# A minibinder interface with a RelE/ParE family toxin

The starting design is a 93-residue minibinder that lays two helices against the acidic helical face of its target and pairs its N-terminal loop with a target strand. The target is a RelE/ParE family toxin from a type II toxin-antitoxin system of Alphaproteobacteria. All structures and binding outcomes here are computer predictions, not measurements.

Target sequence: MIKRYEVVLDAEAEAQLEDLFMYIAQDASIEVAERFTDAIVEQCEALSHFPNRGTPRDDIQPGLRTIAFRRAVTIAYAVDEDRVEVLGIFYRGRDYESLLN

Starting design: RPISKDILAVFIQRYLEKFDPEAGEIVLEMAEILAKAVRGEELTEEEERRVEELEERLAEVARRLGFSERDIERLYEAGQEIAEVMVKAERER

Backbone model:
Amino acid sequence: MIKRYEVVLDAEAEAQLEDLFMYIAQDASIEVAERFTDAIVEQCEALSHFPNRGTPRDDIQPGLRTIAFRRAVTIAYAVDEDRVEVLGIFYRGRDYESLLN
Amino acid sequence: RPISKDILAVFIQRYLEKFDPEAGEIVLEMAEILAKAVRGEELTEEEERRVEELEERLAEVARRLGFSERDIERLYEAGQEIAEVMVKAERER
């Protein structure tokens, strides 16, 4: 059976995701905010399998890995024995609606 | 915390609270009452009536704040999901 990791969200990453949600909800709607942030949560949940697929970034911090989501979101995380810790969620797009669909 | 789509329900409640603290409290009160059902307890007739009152008031307030009917439906769902989060947190204490 393929090893499954528990994916946990660090407090800083949670705050970053919440800030992104708030920004989009205010700029567009709750529906758009939820769709965009739900997609990010799905990417994080997917790290429960094969988390070593992410790009190693030991140049930034030992043990750090990143994955990109639609060229606009970077998910930074570390892989531990049975756990993936999401350390940061960074958004640098201009048109989040164009990334839906 | 373990990642879960439940976190989005919390974000939704906090966003509503930012517009109107009373509206945010409505969702939380609904969640607290619904948590009894999540624990497997039966709601009293008074509690069932209270949830119905809170749903009606939430819709009224949300419409005045300019929320769409789809967003209002999502607010109801958020209350149930938050109740589940509350019970899960209690069991992990």

Residues belong to the binder unless marked as the target's. Arg1 and Ile3 make the backbone pairing. On helix 1, Phe11, Ile12 and Tyr15 cover a hydrophobic patch around target Phe21 and Ile30. Lys5 and Arg14, with Arg70 and Arg74 of helix 4, form salt bridges to the surrounding carboxylates. Each mutant is built on, and compared with, the working design, the best sequence up to that point.

## The N-terminal loop and helix 1

The first mutant combines Ile3 to Leu, Phe11 to Leu, Tyr15 to His and Arg74 to Tyr. Ile3 rests against target Val7, Val41, Cys44 and Glu45, both aromatics cover the patch, and Arg74 pairs with target Glu34. Predicted binding is greatly reduced. No reliable pose emerges, and the loss cannot be assigned to any one substitution.

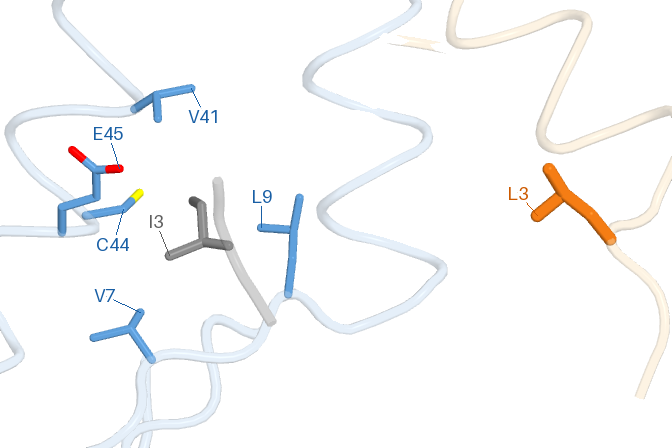
Ile3 to Leu, overlaid on the earlier pose near target Val7, Val41 and Cys44, with the old side chain gray, the new orange and target residues blue. Each close-up shows one of several predicted models, with close polar atoms joined by dashes; a bond that most other predictions lack is treated as absent in the text.

Leu8 to Met alters a contact with target Asp38, while Gly40 to Asn lies outside the interface. The pair is computed to be favorable and enters the working design. Met8 spans target Glu34, Thr37 and Asp38, although a few contacts lapse elsewhere. Its longer, flexible side chain may follow the target helix more closely, but a contribution from Asn40 cannot be excluded.

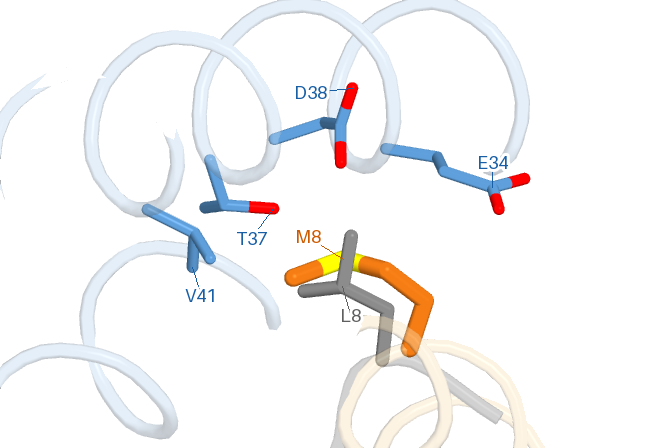
Leu8 to Met beside target Glu34, Thr37 and Asp38.

Arg1 to Tyr and Phe11 to Asn follow. Arg1 forms a salt bridge with target Glu14, and Phe11 lies across target Glu14, Leu17, Glu18 and Phe21. This mutant is expected to be a much weaker binder. Its placement is uncertain, but a small amide is probably a poor cover for a hydrophobic surface, and tyrosine supplies no positive charge.

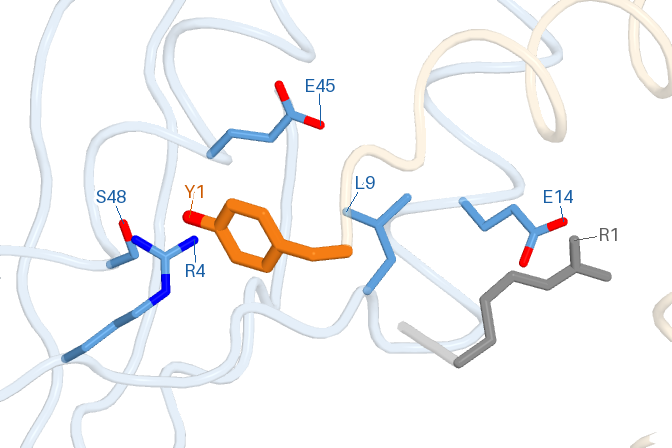
Arg1 to Tyr, overlaid on the earlier pose near target Leu9 and Glu14.

Met8 to Leu, Phe11 to His and Arg14 to Leu together alter the contact around target Thr37, the ring on the patch, and salt bridges to target Glu14 and Glu18. Computed binding goes down sharply, leaving no dependable pose. A more polar ring and a lost charge are both plausible causes.

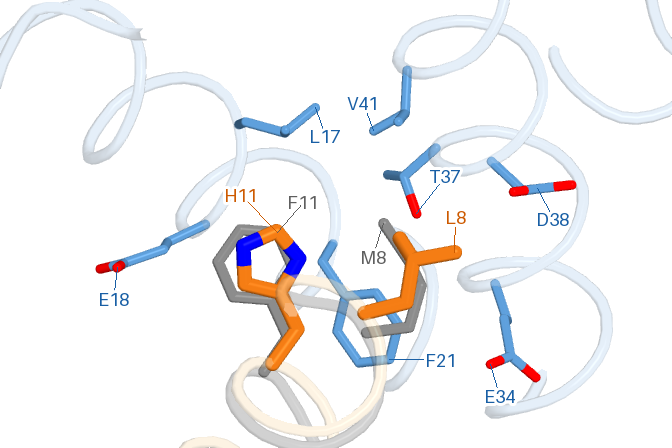
Phe11 to His and Met8 to Leu with target Leu17, Phe21 and Thr37.

The next mutant pairs Met8 to Leu with Ile7 to Leu, at a residue that leans on target Glu14. Predicted binding is reduced. Leu7 only grazes target Leu9 and Glu14, Leu8 does not reach target Thr37, and Phe11 loses touch with target Glu14, suggesting looser packing along helix 1.

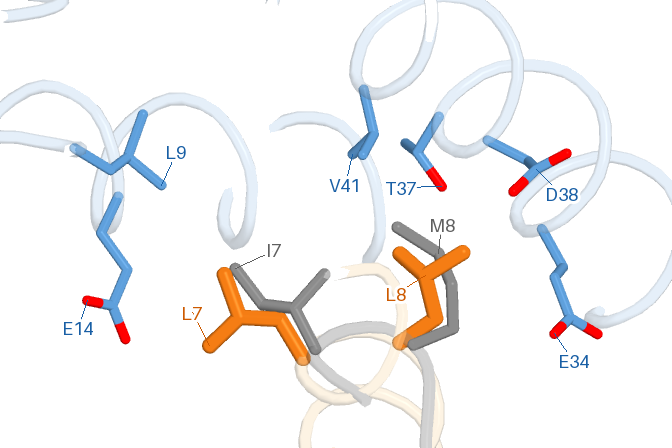
Met8 to Leu and Ile7 to Leu with target Leu9, Glu14 and Asp38.

Arg14 to Asn replaces the partner of target Glu14 and Glu18, alongside Glu52 to Ala away from the interface. The combination is computed to be unfavorable. Asn14 makes only a hydrogen bond to target Glu18, and Lys5 loses its salt bridges to target Asp38 and Glu42, so poorer charge pairing may be responsible in this setting.

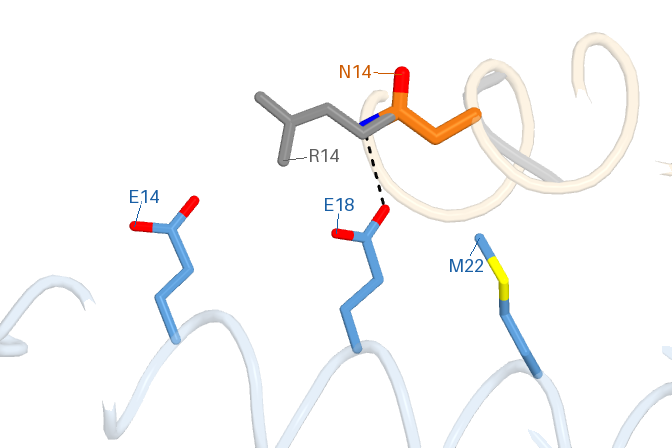
Arg14 to Asn near target Glu14 and Glu18.

Ile3 to Tyr, Ser4 to Thr and Met8 to Lys change the packing against target Val7, Val41 and Cys44, a glancing contact with target Glu45, and the contact around target Thr37. They are expected to reduce affinity substantially. Lys8 gains salt bridges to target Glu34 and Asp38, but Lys5 loses its own, Tyr3 leaves the isoleucine's site, and the backbone pairing disappears. The ring may be too bulky for that site.

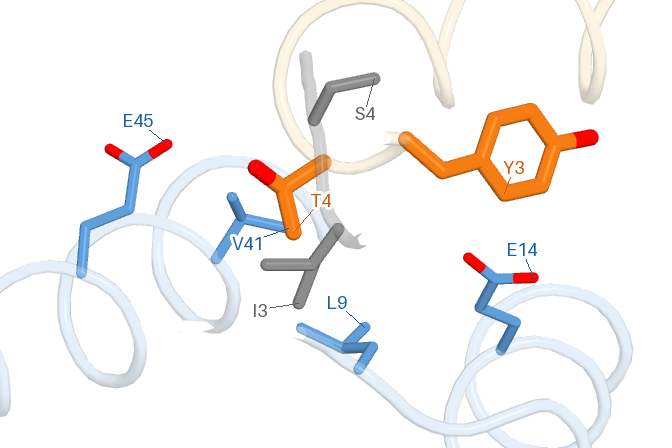
Ile3 to Tyr and Ser4 to Thr near target Glu14, Val41 and Glu45, with the old binder overlaid on the new pose.

Arg14 to Asn recurs with Met8 to Ile, again altering the partners of target Glu18 and Asp38. Computed binding goes down steeply. Asn14 hydrogen-bonds to target Glu18, Ile8 misses target Asp38, and Tyr15 loses target Gln26. The branched isoleucine may fit less well than methionine, compounding the loss of charge.

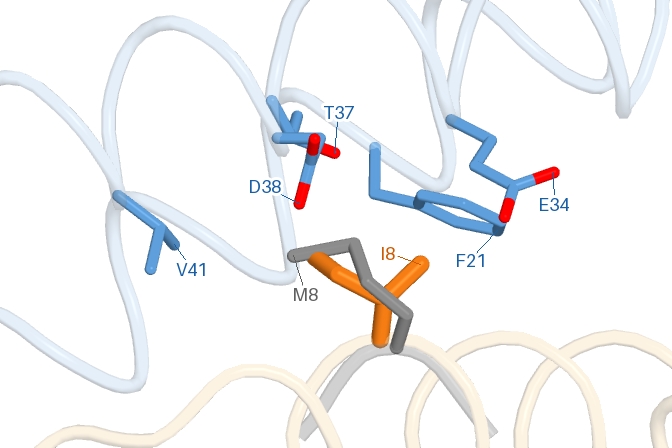
Met8 to Ile beside target Glu34, Thr37 and Asp38.

Ile7 to Thr and Phe11 to Ile replace two neighbors of target Glu14, the second also seated on the patch. A far weaker binder is expected, and no pose is trustworthy. Isoleucine is still hydrophobic, which hints that the ring's size and shape matter, although Thr7 could share the blame.

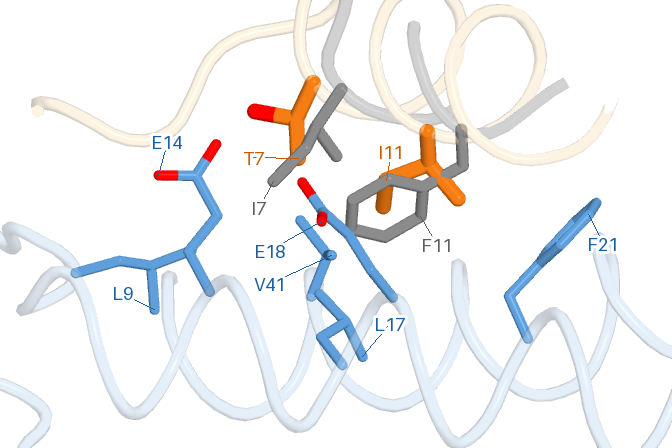
Phe11 to Ile and Ile7 to Thr with target Glu14, Leu17 and Phe21.

## Helix 4 and the adjoining contacts

Ala78 to Leu and Val85 to Ile enlarge two helix 4 residues that make no lasting contact with the target. Predicted binding is improved, and both are carried forward. Neither new side chain engages the target, but Met8 now reaches target Val41, and Tyr15 regains a hydrogen bond to the backbone of target Ala25. Better packing within the binder may act indirectly on the interface.

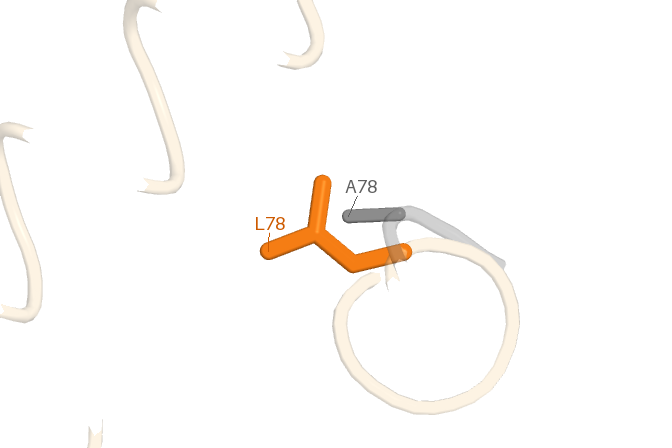
Ala78 to Leu, with no target residue near enough to draw.

Ile7 to Tyr, Arg14 to Gln and Arg74 to Phe affect the packing against target Glu14 and the salt bridges to target Glu18 and Glu34. The set is computed to be strongly unfavorable. The binder cannot be placed with confidence, plausibly because two positive charges facing an acidic surface are gone.

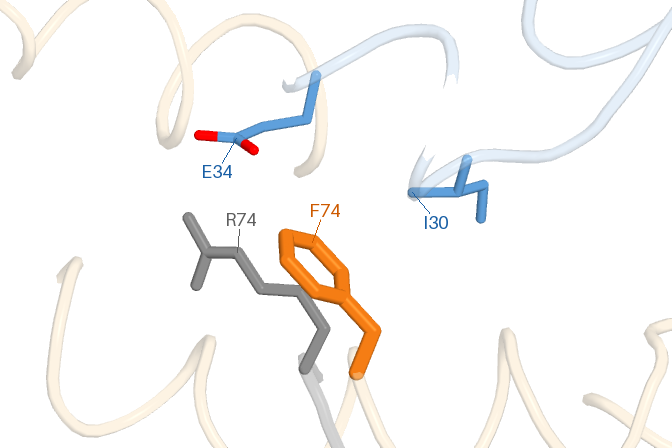
Arg74 to Phe near target Ile30 and Glu34.

Ile7 to Tyr, beside target Glu14, is next combined with Phe67 to Leu, at a loop residue resting on target Ile30. Predicted binding is essentially unchanged, and the working design stands. Tyr7 adds a contact with target Leu9, while Leu67 only brushes target Ile30. Gains and losses may cancel, and the apparent tolerance of Tyr7 points toward the arginine substitutions in the preceding mutant.

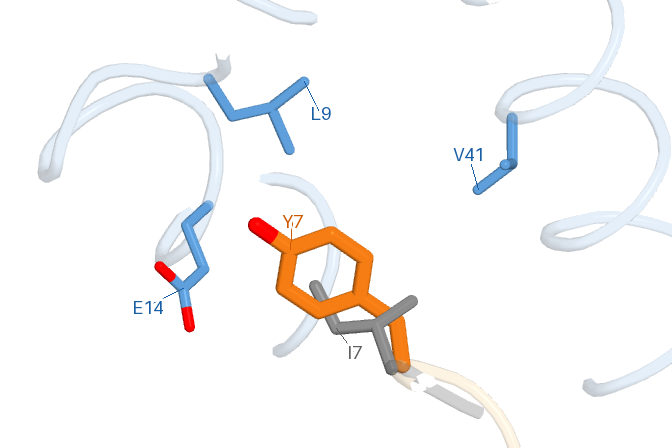
Ile7 to Tyr near target Leu9 and Glu14.

Another mutant carries Ile12 to Leu, Tyr15 to Arg, Arg70 to Tyr and Asp71 to Pro. Ile12, Tyr15 and Asp71 surround target Ile30, Asp71 hydrogen-bonds to the backbone there, and Arg70 pairs with target Glu31. Computed binding goes down markedly, with no credible pose. Proline cannot reproduce those hydrogen bonds and may distort helix 4, though any of the four could contribute.

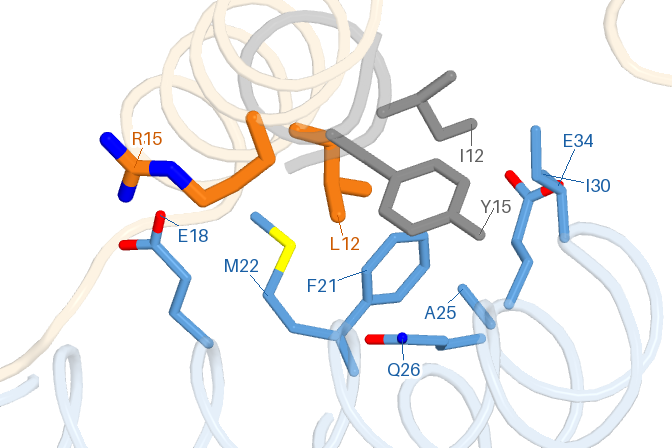
Tyr15 to Arg and Ile12 to Leu, overlaid on the earlier pose near target Phe21, Ala25 and Ile30.

Arg1 to Trp, Met8 to Lys, Phe67 to Leu and Arg74 to His alter contacts with target Glu14, Thr37, Ile30 and Glu34, respectively. They are expected to reduce affinity greatly, and the bound geometry is unresolved. The new lysine apparently cannot offset the removal of two arginines and some nonpolar packing.

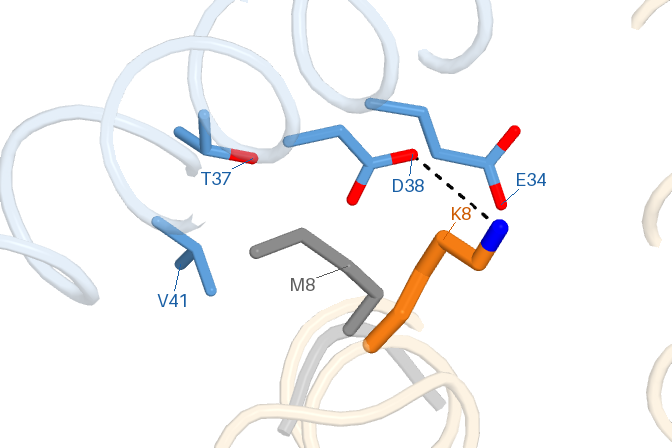
Met8 to Lys beside target Glu34, Asp38 and Val41.

## Helix 1 and the margins of the interface

Met8 to Leu and Arg14 to Asn now come together, where Met8 stretches from target Glu34 to Val41 and Arg14 pairs with target Glu18. Predicted binding is about the same, and neither is adopted. Leu8 touches target Thr37 and Asp38, Asn14 hydrogen-bonds to target Glu18, and Tyr15 gains target Phe21. Both substitutions appear in earlier unfavorable mutants, so their effects seem to depend on context, in a way the contacts do not fully explain.

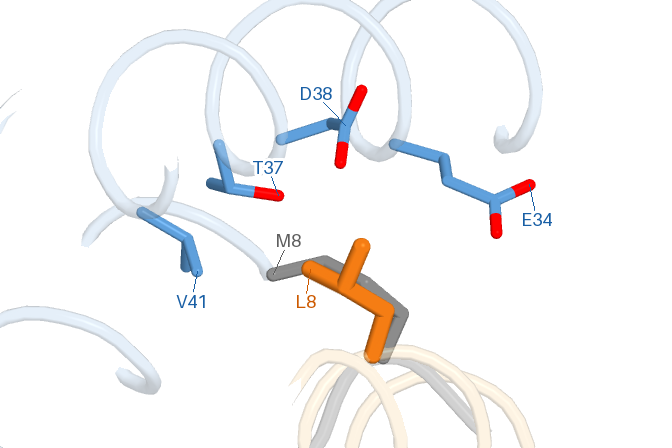
Met8 to Leu beside target Thr37 and Asp38.

Ile3 to Lys, Ile7 to Tyr, Tyr15 to Thr and Asp71 to His change the contacts with target Val7 and Glu14 and two neighbors of target Ile30. The mutant is expected to be a much weaker binder and has no well-defined pose. A charge in the nonpolar Ile3 site and a shorter side chain over the patch are likely liabilities.

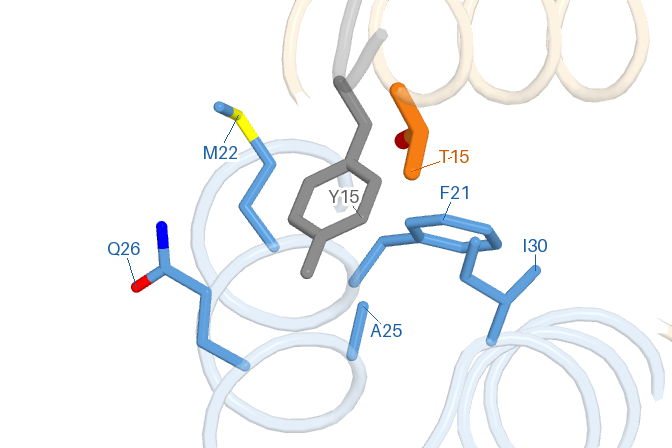
Tyr15 to Thr near target Met22, Ala25 and Ile30.

Pro2 to Val changes a residue that skims target Glu6, Val7 and Val8, while Glu55 to Arg and Glu77 to Asp lie off the interface. Computed binding goes up, and all three join the working design. Val2 settles against target Glu6. Valine's preference for extended backbones may suit the strand pairing, and Arg55 may help by making the binder less negative.

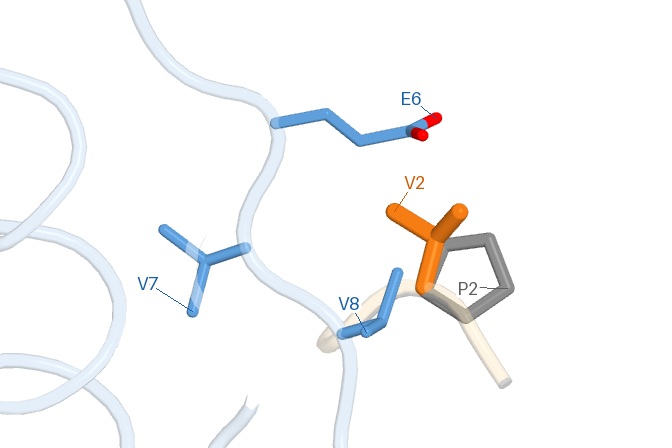
Pro2 to Val alongside target Glu6, Val7 and Val8.

Ile7 to Leu, at the contact with target Glu14, accompanies Glu17 to Gln, Phe19 to Tyr and Tyr76 to Leu, at positions without stable target contacts. Together they are expected to enhance affinity, and all are kept. Leu7 preserves its contact, and Leu75 newly meets target Ile30. Since Leu7 also occurs in an earlier unfavorable mutant, the gain may reflect adjusted helix packing or the removal of a negative charge.

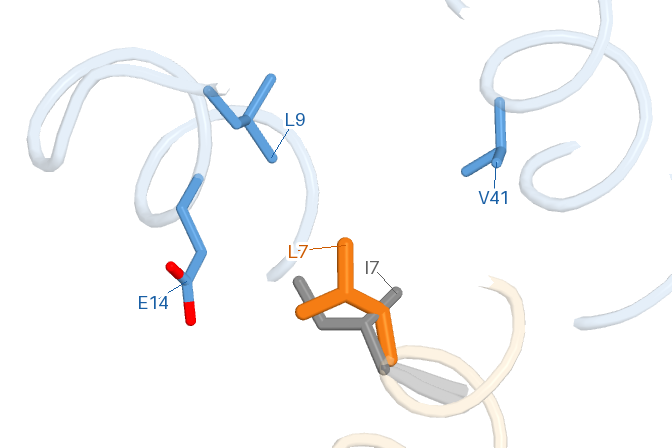
Ile7 to Leu near target Leu9 and Glu14.

Arg1 to Ser, where the backbone bonds to target Leu9, is combined with Tyr19 to Asp, Gln80 to Arg and Ile82 to Leu, all outside the interface. Predicted binding is severely reduced. Without a reliable pose the cause is unclear, but losing Arg1 and adding Asp19 may both be costly against an acidic target.

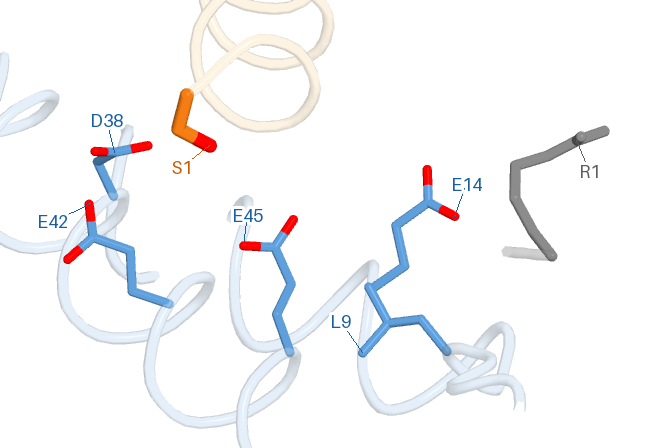
Arg1 to Ser, overlaid on the earlier pose near target Leu9 and Glu14.

## The interface as a whole

The best design carries Pro2 to Val, Ile7 to Leu, Leu8 to Met, Glu17 to Gln, Phe19 to Tyr, Gly40 to Asn, Glu55 to Arg, Tyr76 to Leu, Glu77 to Asp, Ala78 to Leu and Val85 to Ile. Its interface is confidently modelled, and it is expected to be a far stronger binder than the starting design.

Final design: RVISKDLMAVFIQRYLQKYDPEAGEIVLEMAEILAKAVRNEELTEEEERRVEELRERLAEVARRLGFSERDIERLLDLGQEIAEIMVKAERER

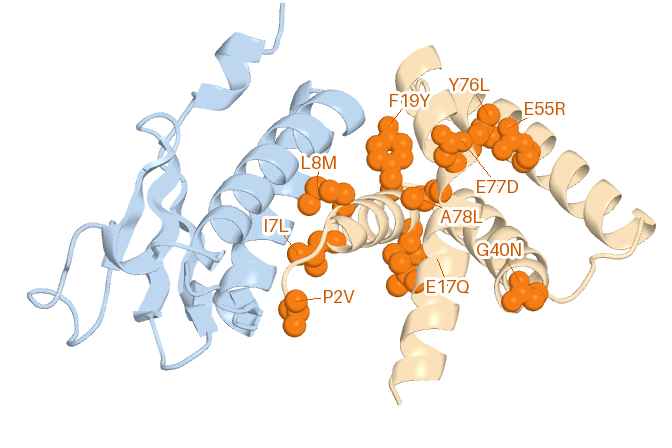
The final complex, with the target pale blue, the binder pale orange and side chains that differ from the start as orange spheres.

The predictions favor an N-terminal segment that pairs with the backbone of target Val7 and Leu9, with isoleucine at position 3 against target Val41 and Cys44. They favor aromatic rings at 11 and 15 over the hydrophobic patch, nonpolar side chains at 12, 67 and 75 around target Ile30, and Asp71 bonded to the backbone there. Positive residues at 5, 14, 70 and 74 match the acidic border, although Asn14 is tolerated in one setting. Position 8 suits methionine, or sometimes leucine, and position 7 accepts several largely hydrophobic side chains.

The predictions disfavor combinations that replace Ile3, Phe11 or Tyr15, remove Arg1 or Arg74, or put lysine at position 8, though none of these changes is examined alone. Every computed gain leaves those anchors intact and adjusts the residues beside or behind them.